A binder to this site on a Bacillaceae flavodoxin domain-containing protein faced a mixed chemical problem: loops bearing polar groups and aromatic rings lay beside a helix rich in aliphatic side chains. All structures and binding effects described here, however plausible, were computed rather than measured.

Target sequence: MKTLILYESKHGTVAHAASILAESLNGEVVAVKLSDDNIPPLAGFDAVILGGSIYFGKIQKTMSRYIVKNRQELLRKKLGLFICGAHPDQKEREKELQQAYPKELMIQAAAADILGYQIHIQELNLLEAIIVKSILGLKEDKDGLDRGKIEAFARKMNK

Starting 84-residue minibinder: MTLDELIAKGDELIGESRAVLRSQGDVDEAEVVRILREETFVLLRLEDIMKTESGEERERAEEEYEKVRELLLSLFFSRMMRNL

Computed backbone of the complex, before any changes:
């Protein structure tokens, strides 16, 4: 199985999740950031995994644009779909996943999940830092990537 | 601001947060940031009252603090969430 992981990442968490996921996938894995210029053609891959995060209620525009352009070809692949997200309420996280990708892709997907999050305090703007430190009470960086879910996602893709 | 003024402002911001959370259209990013900034200010002021006052005044501040905090966090993670 040859797998392409296409991801978009602002602060590195989605990229980190993609890297961990690649270690658990069988066969050859190519991971590419969508904002890079050299996106390989889908024809060379048996499986495609898409990964992003939600910002102001939407997945990244680069991801949305890629999906629109490549929808028919993506539907012919073994498909994995993930987001990274930190919402504490499970119902809200599930809503975010269901809204992140078109329904046709979600129905076709062999794996779809929310793989967790990370918080790097030094990368926060002032308002974010006040909320995280003063309102949430977080004292240090948080690694909330869910290795169990990443492994389960990989198992579904490896079948 | 007085405790009564903070509570009135907090309740207004709760209403605004709920309206944004129920919205199905494009989110106005500047509006979300404004609401979150103002909620943060109210929470910090309520926290000051909780530290310096006692009795019913402290209890009223704590009750409003919990209500505003719930909406602030919901709005923060639902609409301003970055892959932190």
């Amino acid at each position: 199985m040859k797998t392409l992981i296409l991801y978009e990442s602002k602060h590195g968490t989605v990229a980190h999740a993609a890297s961990i996921l690649a270690e658990s996938l069988n066969g050859e894995v190519v991971a590419v950031k969508l904002s890079d210029d050299n996106i390989p053609p889908l024809a060379g891959f048996d499986a495609v995994i898409l990964g992003g995060s939600i910002y102001f209620g939407k997945i990244q525009k680069t991801m949305s644009r890629y999906i629109v352009k490549n929808r028919q070809e993506l539907l012919r692949k073994k498909l994995g779909l993930f987001i990274c997200g930190a919402h504490p309420d499970q119902k809200e996280r599930e809503k975010e996943l269901q809204q992140a990708y078109p329904k046709e892709l979600m129905i076709q997907a062999a794996a779809a999940d929310i793989l967790g999050y990370q918080i790097h305090i030094q990368e926060l703007n002032l308002l974010e830092a006040i909320i995280v430190k003063s309102i949430l009470g977080l004292k240090e960086d948080k690694d909330g990537l869910d290795r169990g879910k990443i492994e389960a996602f990989a198992r579904k893709m490896n079948k | 601001m007085t405790l009564d003024e903070l509570i009135a402002k907090g309740d207004e911001l709760i209403g605004e947060s709920r309206a944004v959370l129920r919205s199905q259209g494009d989110v106005d990013e500047a509006e979300v940031v404004r609401i979150l900034r103002e909620e943060t200010f109210v929470l910090l002021r309520l926290e000051d009252i909780m530290k310096t006052e006692s009795g019913e005044e402290r209890e009223r501040a704590e009750e409003e603090y919990e209500k505003v905090r719930e909406l602030l966090l919901s709005l923060f993670f639902s609409r301003m969430m970055r892959n932190l």

At the start, binder Leu43, Arg69, Leu72, Leu73 and Phe76 covered the target helix around Ile131, Ile135 and Leu136. Binder Val27 and Val32 met target Phe56, and binder Arg82 hydrogen-bonded to target Tyr55. Each mutant was made from the running best and compared with it. Below, residues belong to the binder unless assigned to the target.

In the model, Glu29→Ile + Val33→Met + Leu84→Arg rendered the binder far less sticky toward the target. Ile29 grazed target Tyr55, where Glu29 had lacked a steady contact, and position 33 stayed peripheral. Like the leucine before it, Arg84 made only glancing contacts, now including target Lys10. Charge repulsion was possible, but such faint contacts did not explain so large a loss.

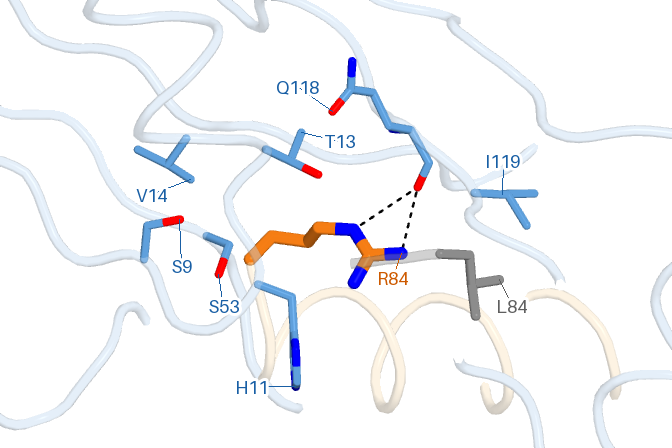
Leu84→Arg overlaid near target His11, Thr13 and Gln118, with the old side chain gray, the new one orange and target residues blue. In every panel, a dashed line is a polar contact in that particular model; the discussion ignores those that don't recur across predictions.

The Asp26→Glu + Thr40→Arg + Arg69→Ile mutant was predicted to bind far more weakly than the running best, and could not be placed reliably. Arg69 had rested on target Ile135 and hydrogen-bonded to its backbone, a bond that an isoleucine side chain cannot make. Thr40 had skirted target Leu127, Ile130 and Ile131, perhaps poor company for a bulky cation, while Asp26 had no steady partner.

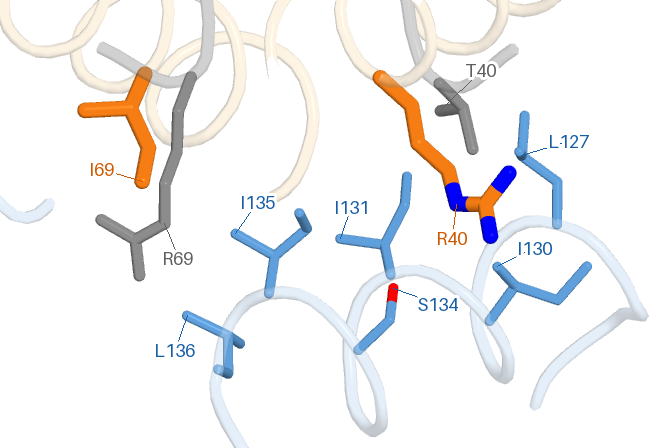
Thr40→Arg + Arg69→Ile beside target Leu127, Ile131 and Ile135.

With Glu29→Asp + Arg82→Lys + Leu84→Gln, binding was expected to improve, and all three edits were carried forward. Whereas Leu84 had hardly engaged, the Gln84 backbone hydrogen-bonded to target Ser9, Gly12, Thr13 and Val14. Its side chain bonded to the backbone of target Gln118 and lay against target Thr13, Ser53, Cys84 and Tyr117, suggesting that a neutral amide helped seat the chain end among these polar loops. Asp29 hydrogen-bonded to target Tyr55, while Lys82 lost the arginine's bond to that residue but made backbone bonds to target Ser53 and Ile54.

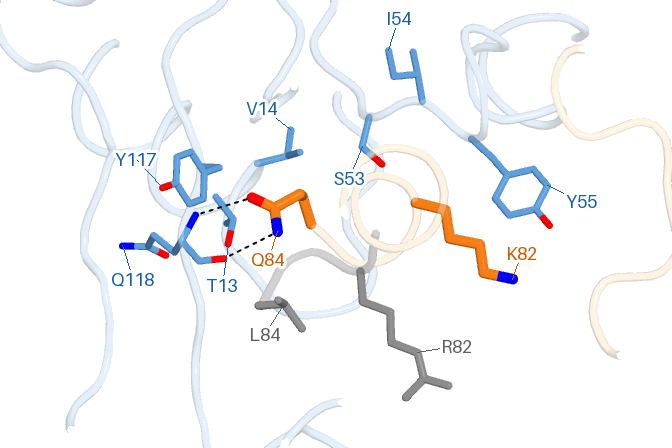
Leu84→Gln + Arg82→Lys overlaid among target Thr13, Ser53, Tyr55 and Gln118.

Arg37→Leu + Arg69→Met + Leu75→Asp greatly worsened computed affinity, leaving no dependable bound arrangement. The original residues had rested on target Leu127, Ile135 and Phe56, respectively. Methionine could not replace the Arg69 hydrogen bond, and aspartate would bring charge against an aromatic ring; either might have contributed.

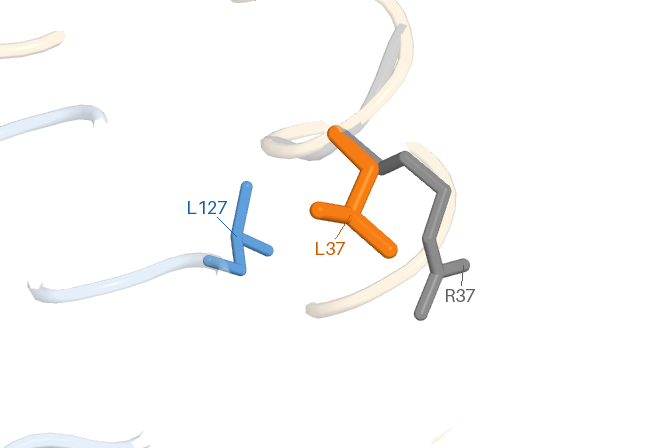
Arg37→Leu overlaid beside target Leu127.

Glutamate restored by Asp29→Glu left the modelled binder about as sticky as before. Both acids hydrogen-bonded to target Tyr55, so the carboxylate apparently reached it at either length. Small contact changes elsewhere brought no net benefit, and Asp29 was retained.

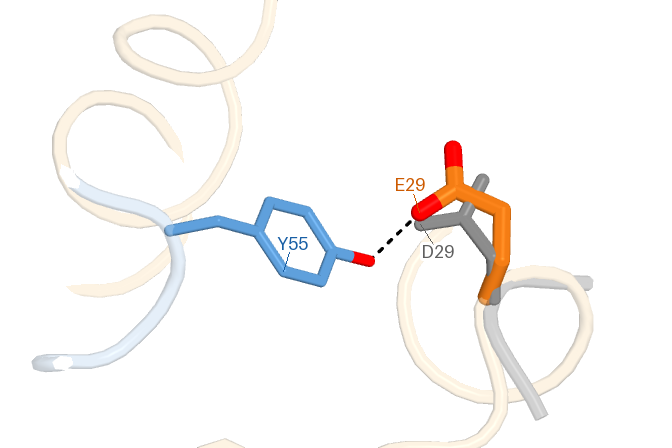
Asp29→Glu beside target Tyr55.

The Lys82→Arg mutant showed predicted binding on par with the running best, which kept lysine. Either residue lay on target Tyr55 and made backbone bonds to target Ser53 and Ile54. Since the reversions at 29 and 82 each made little difference, Gln84 was the likeliest source of the earlier gain.

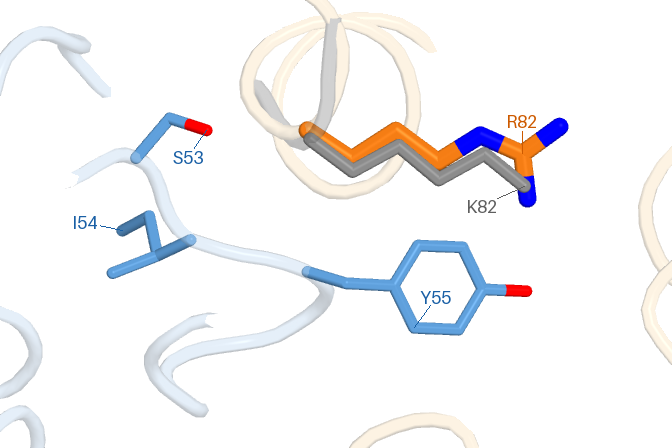
Lys82→Arg with target Ser53, Ile54 and Tyr55.

With Leu44→Gln, binding was expected to be essentially untouched, and the edit was not kept. Leucine had only brushed target Ile130, Ser134 and Ile135, and glutamine still brushed the first of these, consistent with a rim position that tolerated polarity.

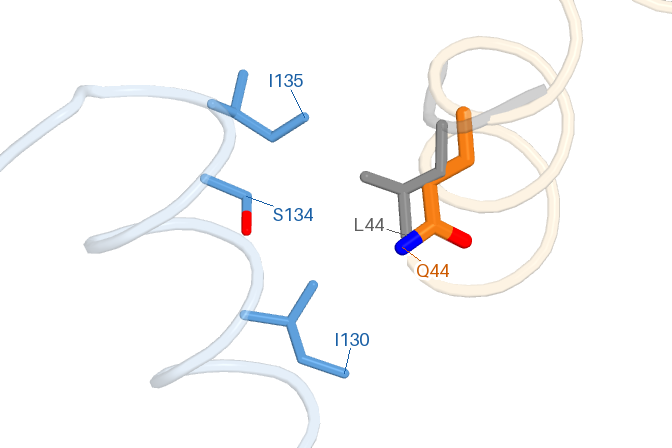
Leu44→Gln near target Ile130, Ser134 and Ile135.

Gly25→Trp + Leu73→Phe + Gln84→His sharply worsened predicted affinity, and no convincing complex emerged. A rigid imidazole may have been unable to support the Gln84 hydrogen-bond network. However, bulk was also added where Gly25 had grazed target Tyr55 and Phe56 and where Leu73 had met target Leu136, so the cause remained unresolved.

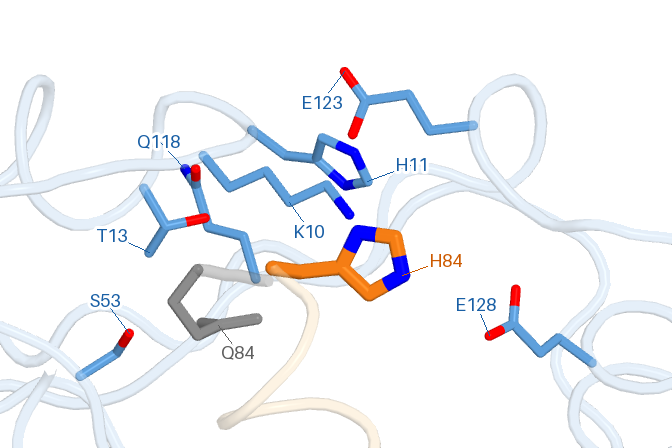
Gln84→His overlaid among target Lys10, Thr13, Ser53 and Gln118.

Leu36→Phe + Leu43→Ile + Leu44→Ile made the binder much less sticky in the model. Phe36 pressed on target Ile131, which leucine had only skimmed, Ile43 kept the contact with target Ile135, and Ile44 had no steady partner. Arg37 lost its hold on target Leu127. The ring and the β-branched residues may have disturbed helix packing, although the contacts gave no clear explanation.

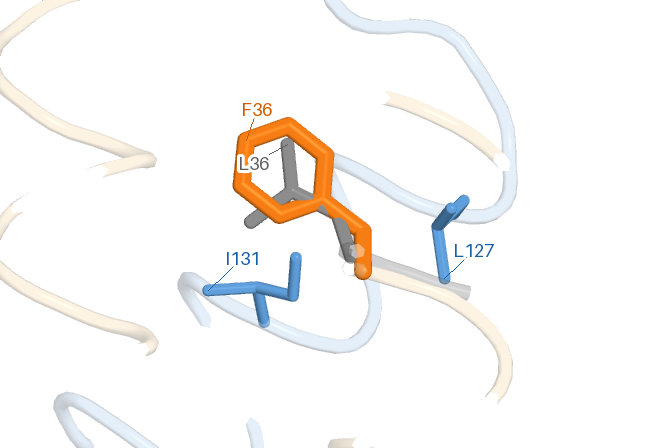
Leu36→Phe beside target Leu127 and Ile131.

The Leu72→Phe + Arg79→Tyr + Lys82→Leu mutant was predicted to bind far more weakly than the running best. Tyr79 stayed on target Tyr55 and Phe56 but forfeited the salt bridge to target Glu128. Leu82 left target Ser53, Ile54 and Tyr55 for faint contacts elsewhere. Phe72 extended from target Ile131 to Ile135, from which Arg69 disengaged. The added nonpolar contact apparently could not offset the lost polar bonds.

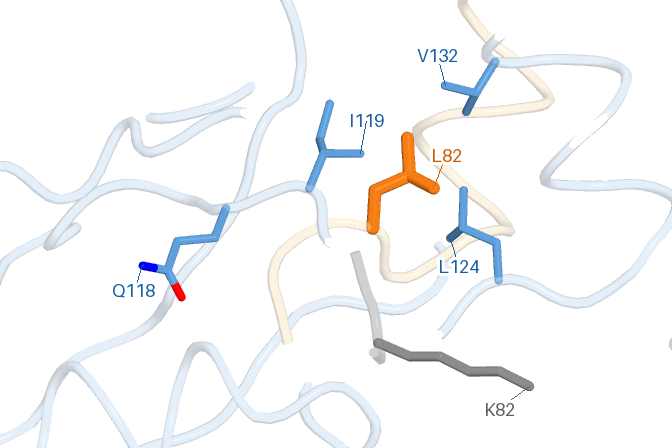
Lys82→Leu overlaid near target Gln118, Ile119 and Leu124.

With Leu44→Arg + Phe77→Tyr + Met80→Arg, binding was expected to be severely compromised. Phe77 had contacted target Ala86, Pro88, Tyr117 and Leu136, whereas tyrosine kept only the proline. Arg80 exchanged methionine's contact with target Ile119 for salt bridges to target Glu123 and Glu128, and Arg44 settled on target Ile130. The new charge pairs may not have repaid the lost packing and the cost of shedding water.

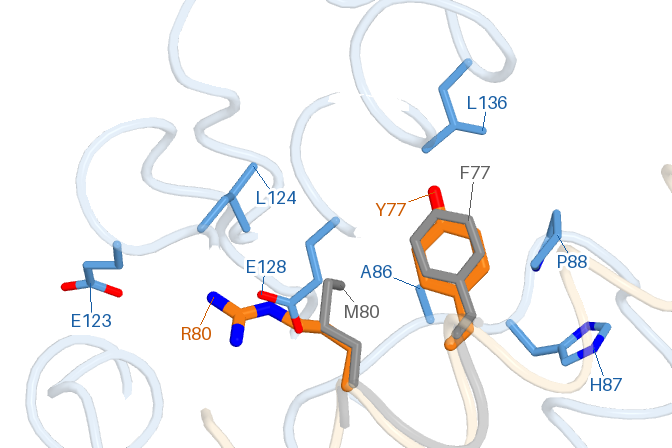
Phe77→Tyr + Met80→Arg with target Pro88, Glu123, Glu128 and Leu136.

Arg37→Phe + Ser78→Tyr + Arg79→Tyr greatly worsened computed affinity. Phe37 still met target Leu127. Tyr78 reached target His87 and Glu96 but lost serine's backbone bond to target Phe56, and Tyr79 replaced the salt bridge to target Glu128 with a hydrogen bond. Both mutants containing Tyr79 thus fared badly, suggesting a need for positive charge there, although neither isolated the edit.

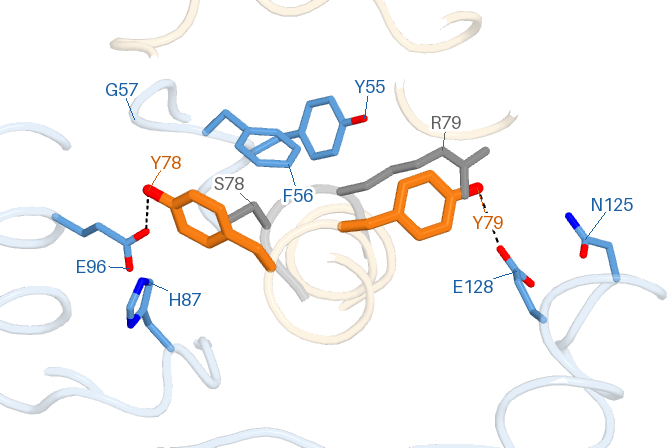
Ser78→Tyr + Arg79→Tyr with target Tyr55, Phe56, Glu96 and Glu128.

In the model, Met81→Gly rendered the binder stickier, and this mutant became the running best. Glycine gave up methionine's contact with target Gly85, kept the backbone bond to target Ser53 and gained one to target Ile54. Lys82 released its own bonds to those residues, and Asn83 its bond to target Lys10. Removing the side chain plausibly let the main chain fit this loop with less strain.

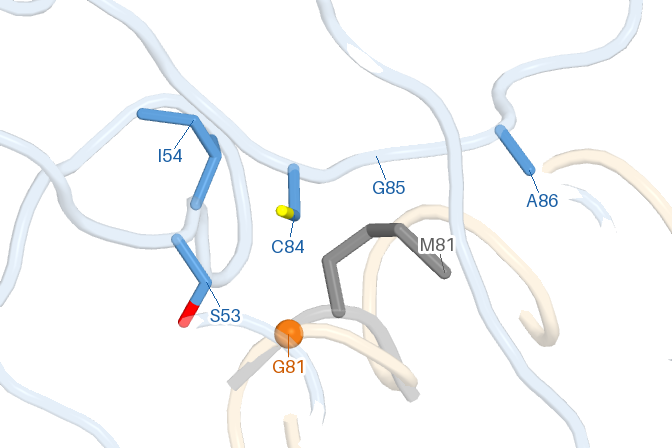
Met81→Gly beside target Ser53, Ile54 and Gly85.

The Asp29→Glu + Ser78→Lys + Lys82→Arg mutant was predicted to bind more strongly than the running best and replaced it. Lys78 preserved serine's backbone bond and packing with target Phe56 while adding a salt bridge to target Glu92. Glu29 and Arg82 maintained the contacts with target Tyr55, though Arg82 approached the like charge of target Lys10. Elsewhere, Asp26 paired with target Lys58. Lys78 seemed the likeliest contributor, since the other edits had each been neutral, albeit before Gly81 was present.

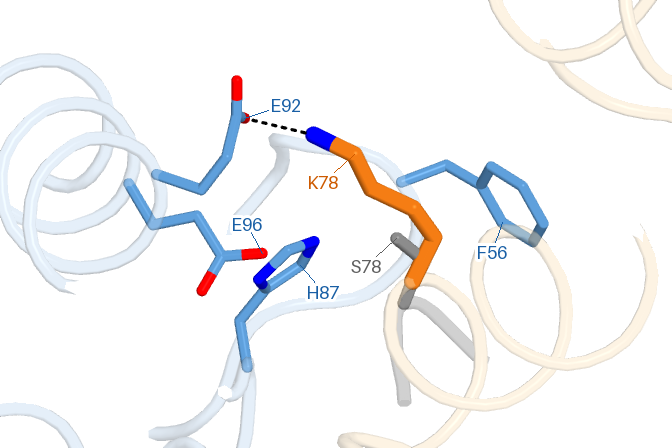
Ser78→Lys with target Phe56, His87, Glu92 and Glu96.

With Gly25→Gln + Leu75→Met + Asn83→Thr, binding was expected to remain about the same, and the running best stood. Gln25 found no steady partner, and Met75 covered target Phe56 as leucine had. Thr83 stayed against target His11, trading a hydrogen bond to target Glu128 for contact with target Leu124, perhaps an even exchange.

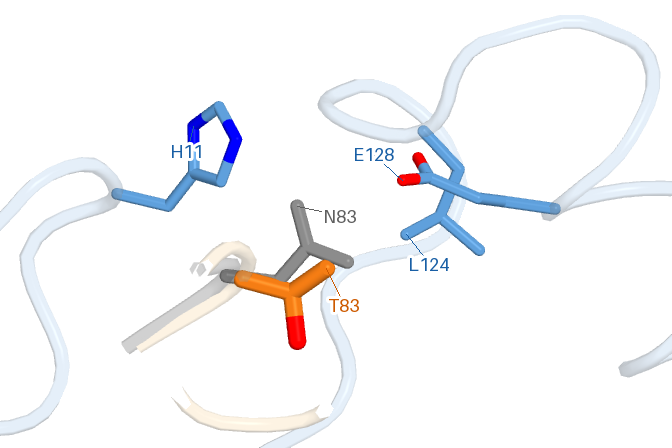
Asn83→Thr near target His11, Leu124 and Glu128.

The overall best design differed from the start by Ser78→Lys + Met81→Gly + Leu84→Gln. It was predicted to bind far better, through a confidently modelled interface.

Final sequence: MTLDELIAKGDELIGESRAVLRSQGDVDEAEVVRILREETFVLLRLEDIMKTESGEERERAEEEYEKVRELLLSLFFKRMGRNQ

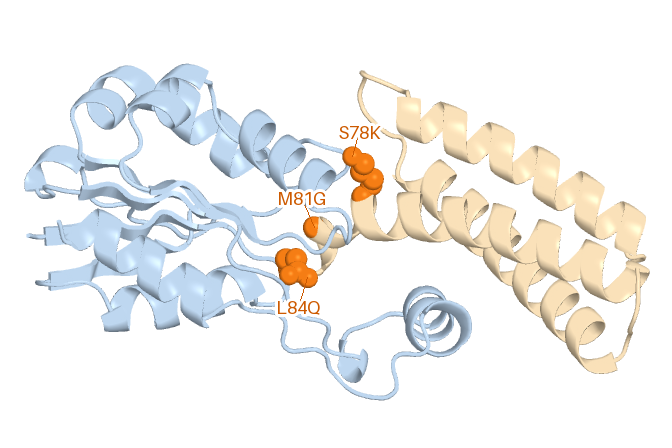
The final complex, with the target pale blue, the binder pale orange and side chains differing from the start as orange spheres.

Overall, the predictions favored a binder whose C-terminal backbone hydrogen-bonded into the target loops, with glycine at 81 and, by inference, glutamine at 84. They also appeared to favor cations at 78 and 79, facing target Glu92 and Glu128. The best models covered the target helix with nonpolar Leu36, Leu43, Leu72, Leu73, Phe76 and Phe77, kept Arg69 bonded to the backbone of target Ile135, and surrounded target Phe56 with aliphatic residues at 20, 27, 32 and 75. Either acid served at 29, lysine or arginine at 82, and leucine or glutamine at 44. The changes to avoid, all judged only in combination, were added aromatic bulk at the interface, new charges on nonpolar contacts, arginine or histidine at 84, and removal of Arg69 or Arg79.